The target was a nucleotidyltransferase domain-containing protein from Cytophagia: MIYKMVHRNTIFKQVRNVVHSFDPQARIILFGSRARGDHRQDSDWDFMVLTEKEFDWKQESDFRNKVYYDIELKTDAVIYATIENQKNWEIYKNADPFYINIAKEGVEI

The starting binder was a nanobody, numbered here sequentially along its chain: QVQLVESGGGLVQAEGSLRLSCLVSGDISNVRNMGWYRQAPGKQREFVARIDREGNTYYADSVRGRFTISKDNSKKTLYLQMGSLQPEDTAVYYCRLFATFAYWGQGTQVTVSS

Predicted structure:
Amino acid sequence: MIYKMVHRNTIFKQVRNVVHSFDPQARIILFGSRARGDHRQDSDWDFMVLTEKEFDWKQESDFRNKVYYDIELKTDAVIYATIENQKNWEIYKNADPFYINIAKEGVEI
Amino acid sequence: QVQLVESGGGLVQAEGSLRLSCLVSGDISNVRNMGWYRQAPGKQREFVARIDREGNTYYADSVRGRFTISKDNSKKTLYLQMGSLQPEDTAVYYCRLFATFAYWGQGTQVTVSS
């Protein structure tokens, strides 16, 4: 087993744990350099989280704090998790360059 | 905590110009990119323009060459300069910010009369 593989699986497990504590039905897509494989050691971890739920401000704050305390502080990873409504994803994945790129390069975890 | 307030919409004659602003408040230390979307009556909300943190810009084909997205980081403000406006540009325009979370503004109405 190599360090890169263990670290990746650890991040995925922790991201799933945090995301699914807020929405067990949410889909999670890794994108960016870590999905493409051209990342640096200190590159961010970019996730798109697709959900049908609406988050209020307190829930958004709680989510951000949980990512920080449960993942970033423990692993030194920098996690960007963009929460998006599933309906918006379906609309924009064929129309918005940001979403088009995620649809092409992303890895569902 | 993060809030987006659009302004600058209004009624304008065809071939006219408008400049939309989006004032961002709250912690934006991790902003990935920002964009503009619009929704005309009876239509779904569509992408208009995006600017990423390196300053690269992207446009929908329907507005390329007529609209310019820009930002002023010191003022925490995103702009959309709209030129050569046509009646089909009539819509509510929404600012969107992508950071750890994605945020929408409340929208500003743009009405282009013929």
């Amino acid at each position: 087993m190599i360090y890169k593989m263990v670290h990746r699986n650890t991040i995925f497990k922790q991201v799933r744990n945090v995301v699914h504590s807020f929405d067990p039905q949410a889909r999670i897509i890794l994108f960016g350099s870590r999905a493409r494989g051209d990342h640096r050691q200190d590159s961010d971890w970019d996730f798109m989280v697709l959900t049908e739920k609406e988050f209020d401000w307190k829930q958004e704050s709680d989510f951000r704090n949980k990512v920080y305390y449960d993942i970033e502080l423990k692993t030194d990873a920098v996690i960007y998790a963009t929460i998006e409504n599933q309906k918006n994803w379906e609309i924009y994945k064929n129309a918005d360059p940001f979403y088009i790129n995620i649809a092409k390069e992303g890895v569902e975890i | 905590q993060v809030q987006l307030v659009e302004s600058g919409g209004g009624l304008v004659q065809a071939e006219g110009s408008l400049r939309l602003s989006c004032l961002v408040s709250g912690d934006i230390s991790n902003v990935r990119n920002m964009g503009w979307y619009r929704q005309a009556p009876g239509k779904q909300r569509e992408f208009v323009a995006r600017i990423d943190r390196e300053g690269n810009t992207y446009y929908a084909d329907s507005v390329r060459g007529r609209f310019t997205i820009s930002k002023d980081n010191s003022k925490k403000t995103l702009y959309l300069q709209m030129g050569s406006l046509q009646p089909e540009d009539t819509a509510v325009y929404y600012c969107r910010l992508f950071a750890t979370f994605a945020y929408w503004g409340q929208g500003t109405q743009v009405t282009v009369s013929s």

The site centred on a target strand, Val78 to Glu84, flanked by helices and the acidic residues Asp44, Asp46 and Asp96. Four nanobody arginines (32, 50, 53 and 96) paired with target carboxylates, CDR3 lay against the strand, and framework residues covered the region from target Ile91 to Pro97. All structures and effects on binding described here were computed, and are plausible predictions rather than measurements.

The first design, Y58M in CDR2, was about level with the starting nanobody by the score. Tyr58 had made no steady contact, whereas methionine rested against target Pro97. This added nonpolar contact brought no evident benefit, and the starting sequence remained the current lead.

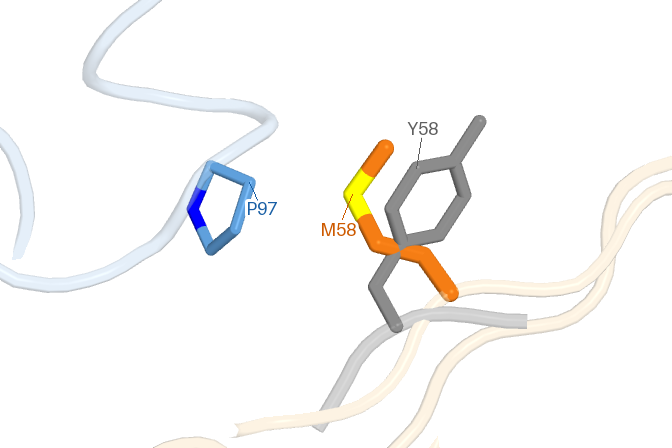
Y58M beside target Pro97, with the old side chain gray, the new one orange and the target residue blue. Throughout, dashed lines are the polar contacts of just the one model drawn; some don't hold up in repeat predictions, and the text doesn't count them.

Combining Y58R with F98Y gave a far inferior design. Binder Phe98, in CDR3, had nestled against the target's own Phe98 and Tyr99, but the variant could not be placed reliably. A hydroxyl may have suited that aromatic patch poorly, although the two mutations could not be judged separately.

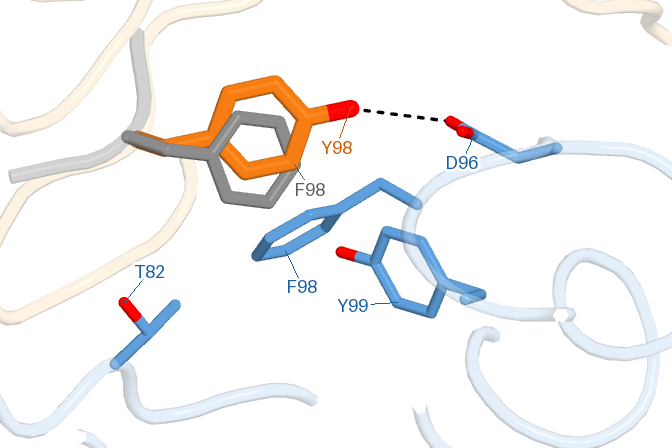
F98Y with target Thr82, Asp96, Phe98 and Tyr99.

R32Y, in CDR1, was superior by the score and became the current lead. Arginine had formed a salt bridge with target Asp46 and touched Tyr80. Tyrosine hydrogen-bonded to Asp46 instead and extended the packing to target Phe31 and Phe98, while binder Arg53 took up a salt bridge with Asp46. The broader aromatic contact probably helped in this pose.

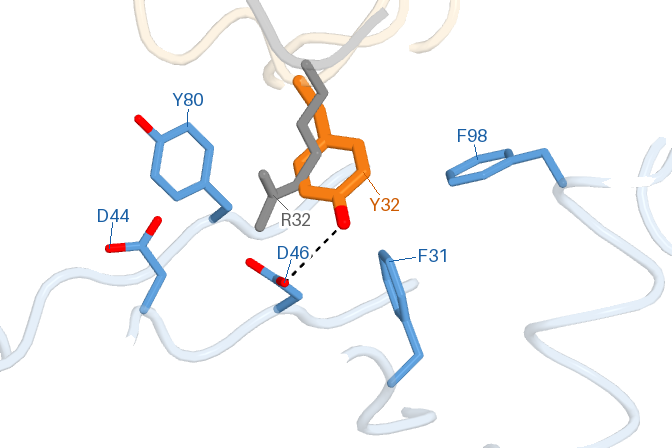
R32Y among target Phe31, Asp44, Asp46, Tyr80 and Phe98.

Adding T100R in CDR3 produced a superior design, which replaced the current lead. Threonine had touched target Glu60 and Phe63, with a backbone hydrogen bond to Ile83. Now the nanobody shifted, and that bond moved to target Ala81. Arginine formed a salt bridge with target Glu72, hydrogen-bonded to the Ile79 backbone and lay along Val78 and Tyr80. These gains apparently outweighed the loss of binder Tyr32's contacts with target Phe31 and Asp46.

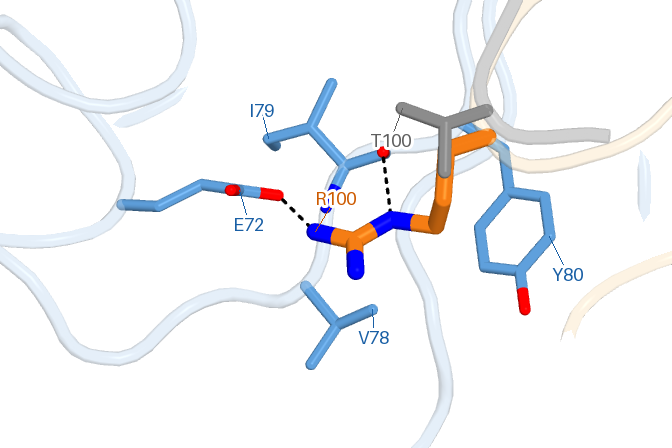
T100R with target Glu72, Val78, Ile79 and Tyr80, the old binder superimposed on the new pose.

The score rated R96Y far inferior to the current lead. In CDR3, Arg96 had joined target Glu84 through a salt bridge and Tyr99 through a hydrogen bond. Tyrosine could supply no such charge, and no dependable binding arrangement was predicted.

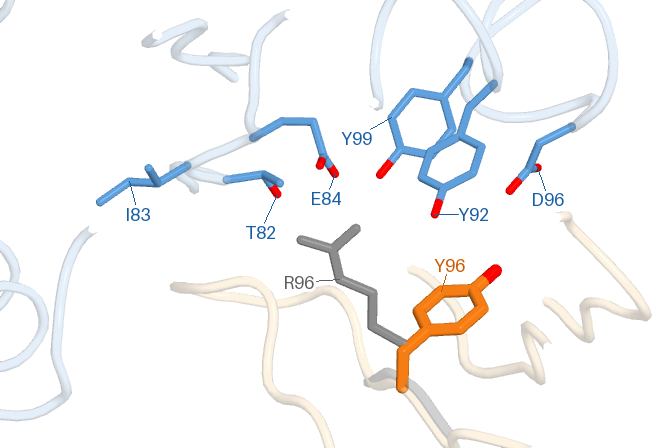
R96Y near target Glu84, Tyr92 and Tyr99, the variant superimposed on the earlier pose.

R100S proved far inferior. Short, neutral serine lost the salt bridge to target Glu72, and the nanobody shifted, returning its backbone hydrogen bond to target Ile83. This suggested that the long, charged side chain had held CDR3 in its new alignment along the strand.

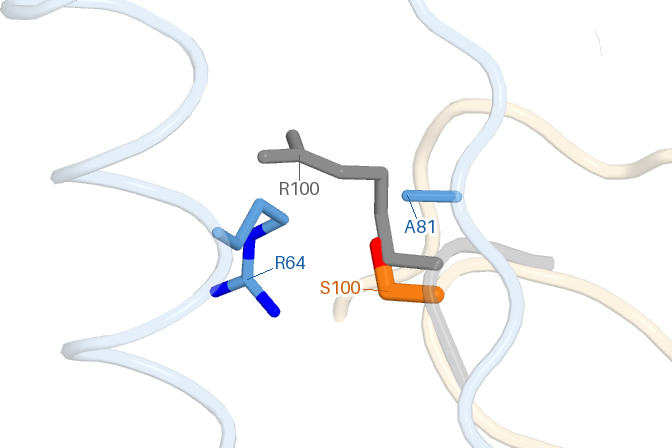
R100S with target Arg64 and Ala81, the old binder overlaid on the new pose.

With A102M, further along CDR3, the design was far inferior by the score. Alanine and methionine both touched target Thr82, so the contacts did not explain the result. There may have been little room for a larger side chain.

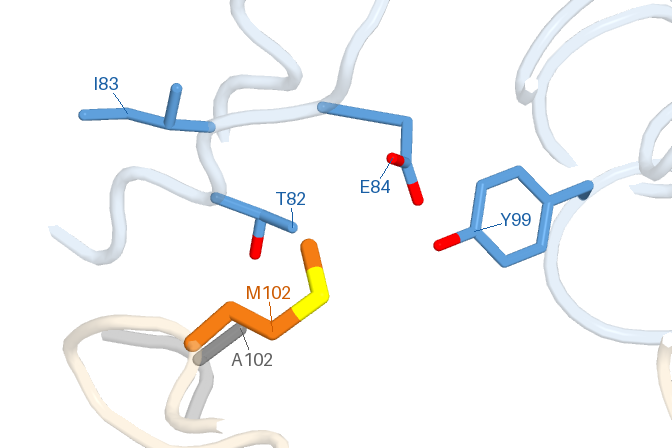
A102M beside target Thr82, Ile83, Glu84 and Tyr99.

R96K was far inferior to the current lead. Although the positive charge was preserved, the complex could not be modelled with confidence. Lysine's single amino group presumably could not replace the broad guanidinium group that had engaged target Glu84 and Tyr99 together.

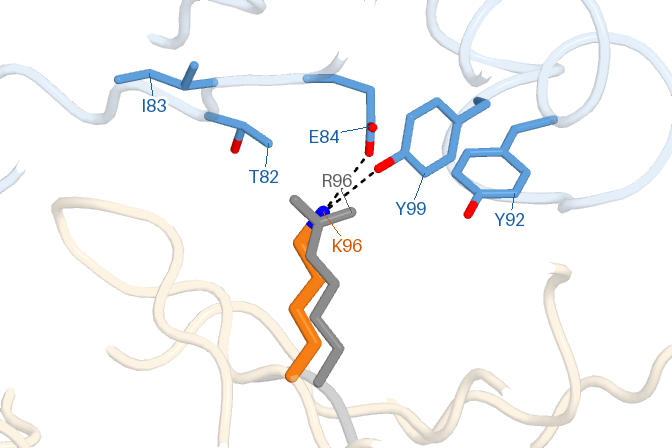
R96K with target Thr82, Glu84, Tyr92 and Tyr99.

The F98M design came out far inferior. Methionine still met target Thr82 and Phe98 but lost the ring's contact with Tyr99, and binder Arg100 parted from target Val78. A flexible chain seemed a poor substitute for a flat ring against these aromatic residues.

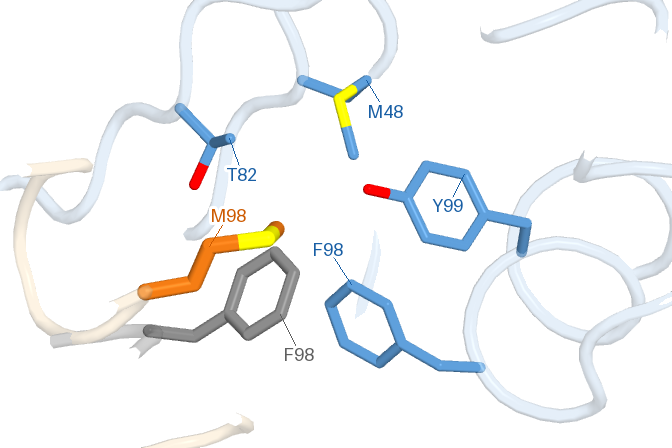
F98M among target Met48, Thr82, Phe98 and Tyr99.

Y32G left the score essentially unchanged, and the current lead kept its tyrosine. Glycine gave up the packing against target Tyr80 and Phe98, while binder Phe47 gained a contact with target Ala95. The ring that had helped earlier apparently mattered little once the pose had shifted.

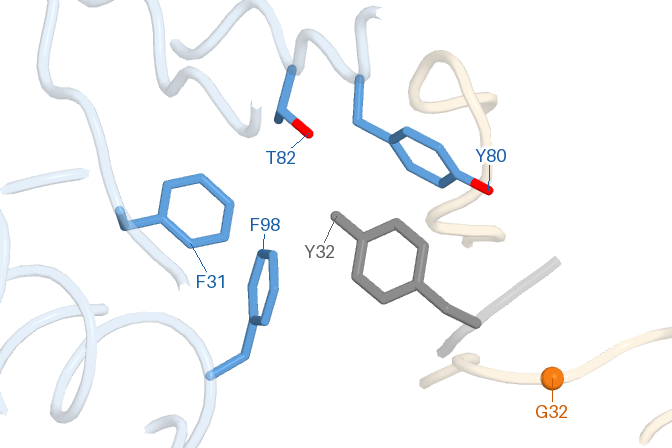
Y32G with target Phe31, Tyr80, Thr82 and Phe98.

In CDR2, R50H made the design far inferior. Histidine stayed against target Phe98 but lost arginine's salt bridge to Asp96. Being shorter and mostly uncharged, it was probably a poor partner for that carboxylate.

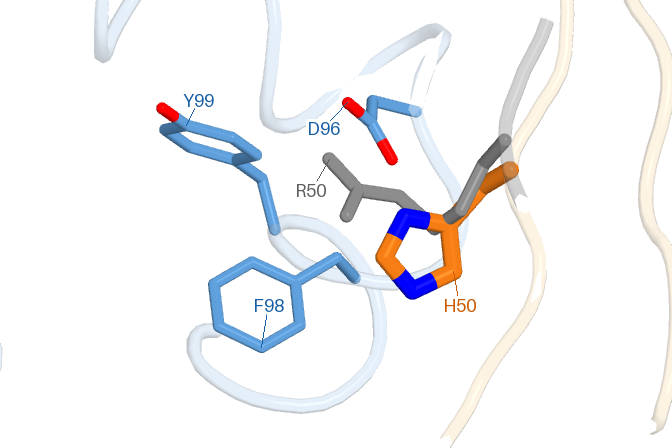
R50H beside target Asp96, Phe98 and Tyr99.

By the score, R96W was far inferior. Tryptophan only grazed target Phe98 and replaced neither of arginine's bonds to Glu84 and Tyr99. New contacts elsewhere, including a salt bridge from binder Arg53 to target Asp44, evidently did not compensate.

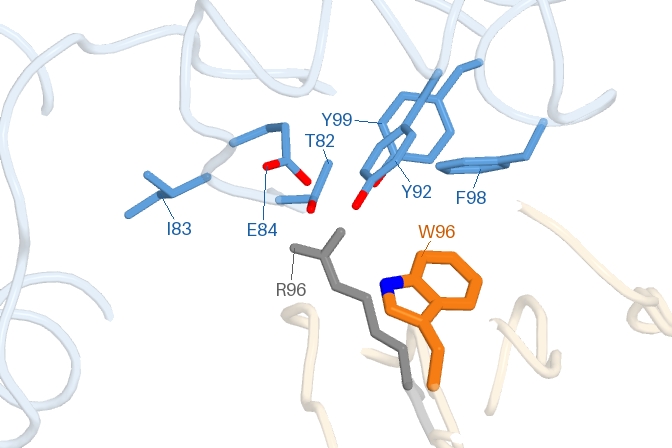
R96W with target Glu84, Tyr92, Phe98 and Tyr99.

Y32F and R100L together yielded a far inferior design. Binder Phe32 made no lasting contact. The pose shifted, and leucine exchanged arginine's salt bridge for packing against target Glu60, Phe63, Arg64, Ala81 and Ile83, its backbone bonding to Ile83. Since position 32 had tolerated even glycine, leucine was the likelier cause, though it was not tested alone.

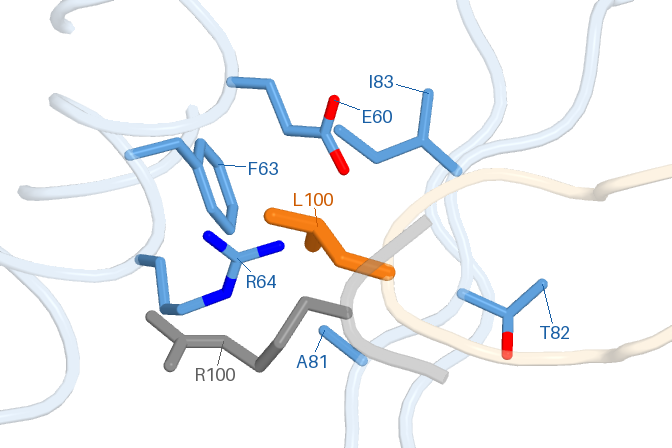
R100L near target Glu60, Phe63, Arg64 and Ile83, the old binder superimposed on the new pose.

F101L, in CDR3, was far inferior by the score. Phenylalanine had spanned target Phe63, Arg64 and Val67 on a helix and Ala81 on the strand. Leucine reached only the first two, suggesting that it was too small to fill the space between helix and strand.

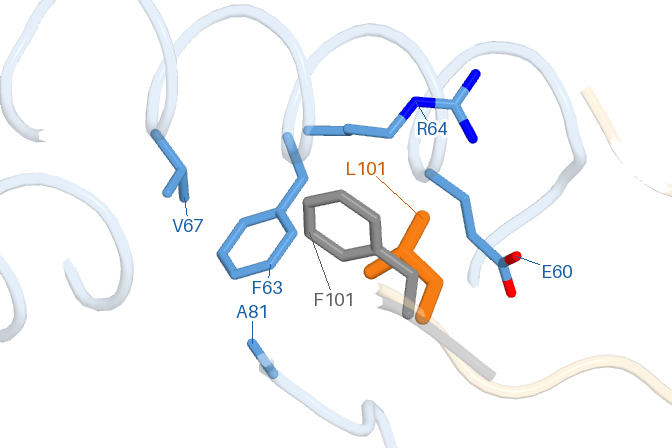
F101L among target Glu60, Phe63, Arg64, Val67 and Ala81.

The design pairing Y32R with R100V was far inferior. Binder Arg32 recovered its salt bridge to target Asp46, but valine offered Glu72 no charge. The pose shifted, leaving valine against target Glu60, Phe63 and Arg64, with a backbone bond to Ile83. The resemblance to the serine and leucine designs pointed to position 100 without isolating it.

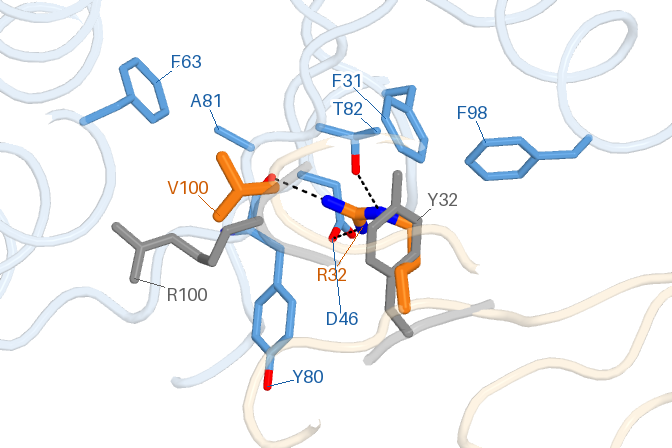
Y32R and R100V with target Asp46, Phe63, Tyr80 and Ala81, the old binder overlaid on the new pose.

Pairing Y32R with R100K was superior by the score, and both mutations were kept. Lysine preserved the salt bridge to target Glu72, the packing against Tyr80 and the hydrogen bonds to the Ile79 and Ala81 backbones. Binder Arg32 lost tyrosine's contact with target Phe98 but formed salt bridges with both Asp44 and Asp46. Better charge pairing was a plausible explanation, although neither mutation could be credited alone.

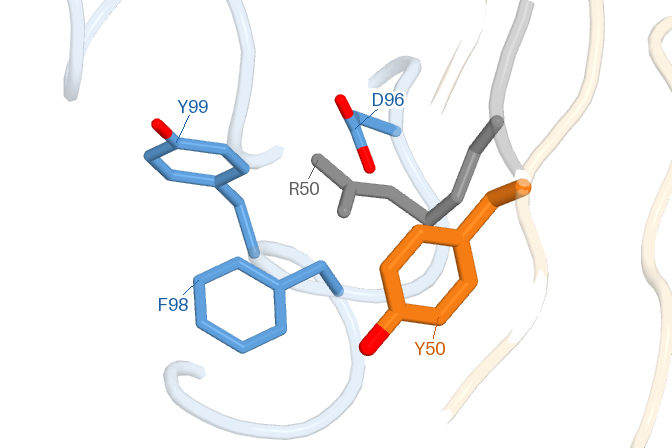
R50Y beside target Asp96, Phe98 and Tyr99.



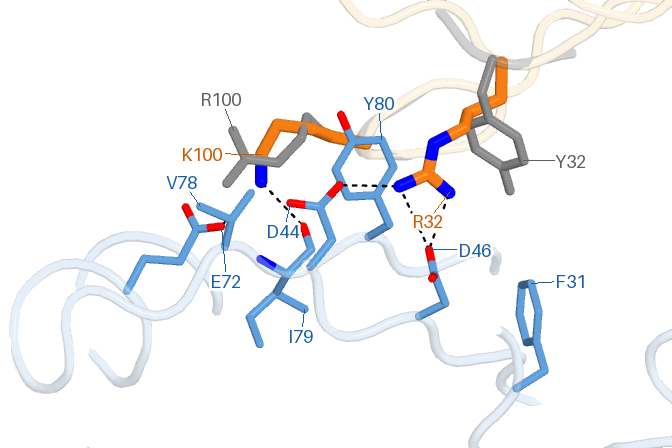
Y32R and R100K with target Asp44, Asp46, Glu72, Ile79 and Tyr80.

Just before that pair, R50Y had been tested on the same lead and found far inferior. Like histidine, tyrosine touched target Phe98 but lost the salt bridge to Asp96, so packing alone appeared insufficient there.

The design carrying Arg32 and Lys100 was the best overall: QVQLVESGGGLVQAEGSLRLSCLVSGDISNVRNMGWYRQAPGKQREFVARIDREGNTYYADSVRGRFTISKDNSKKTLYLQMGSLQPEDTAVYYCRLFAKFAYWGQGTQVTVSS

It was far superior to the starting nanobody by the score. Because position 32 had returned to arginine, the only net mutation was T100K, which therefore accounted for the whole predicted gain.

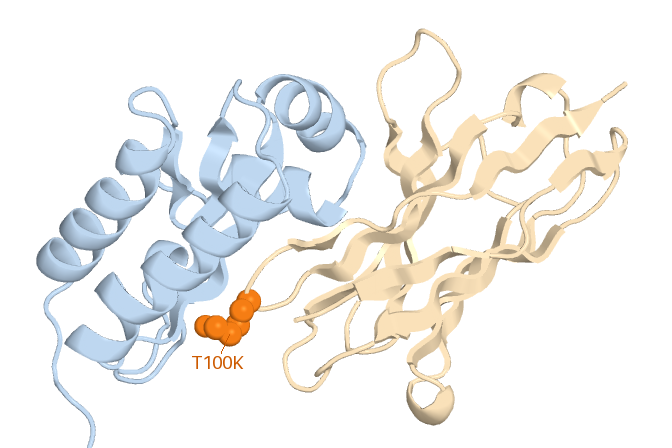
The final complex, with the target pale blue, the binder pale orange and the T100K side chain as orange spheres.

For this target, the predictions favored a long, positive side chain at binder position 100, reaching target Glu72 while the backbone paired with Ala81. They also favored arginine at binder position 96, for target Glu84 and Tyr99, and at position 50, for target Asp96. Phenylalanines at binder positions 98 and 101 supplied the packing, and alanine was preferred to methionine at 102. Positions 32 and 58 each tolerated some change. The changes to avoid were neutral residues at 100, rings in place of Arg50 or Arg96, and even seemingly mild substitutions such as lysine at 96, methionine at 98 or leucine at 101.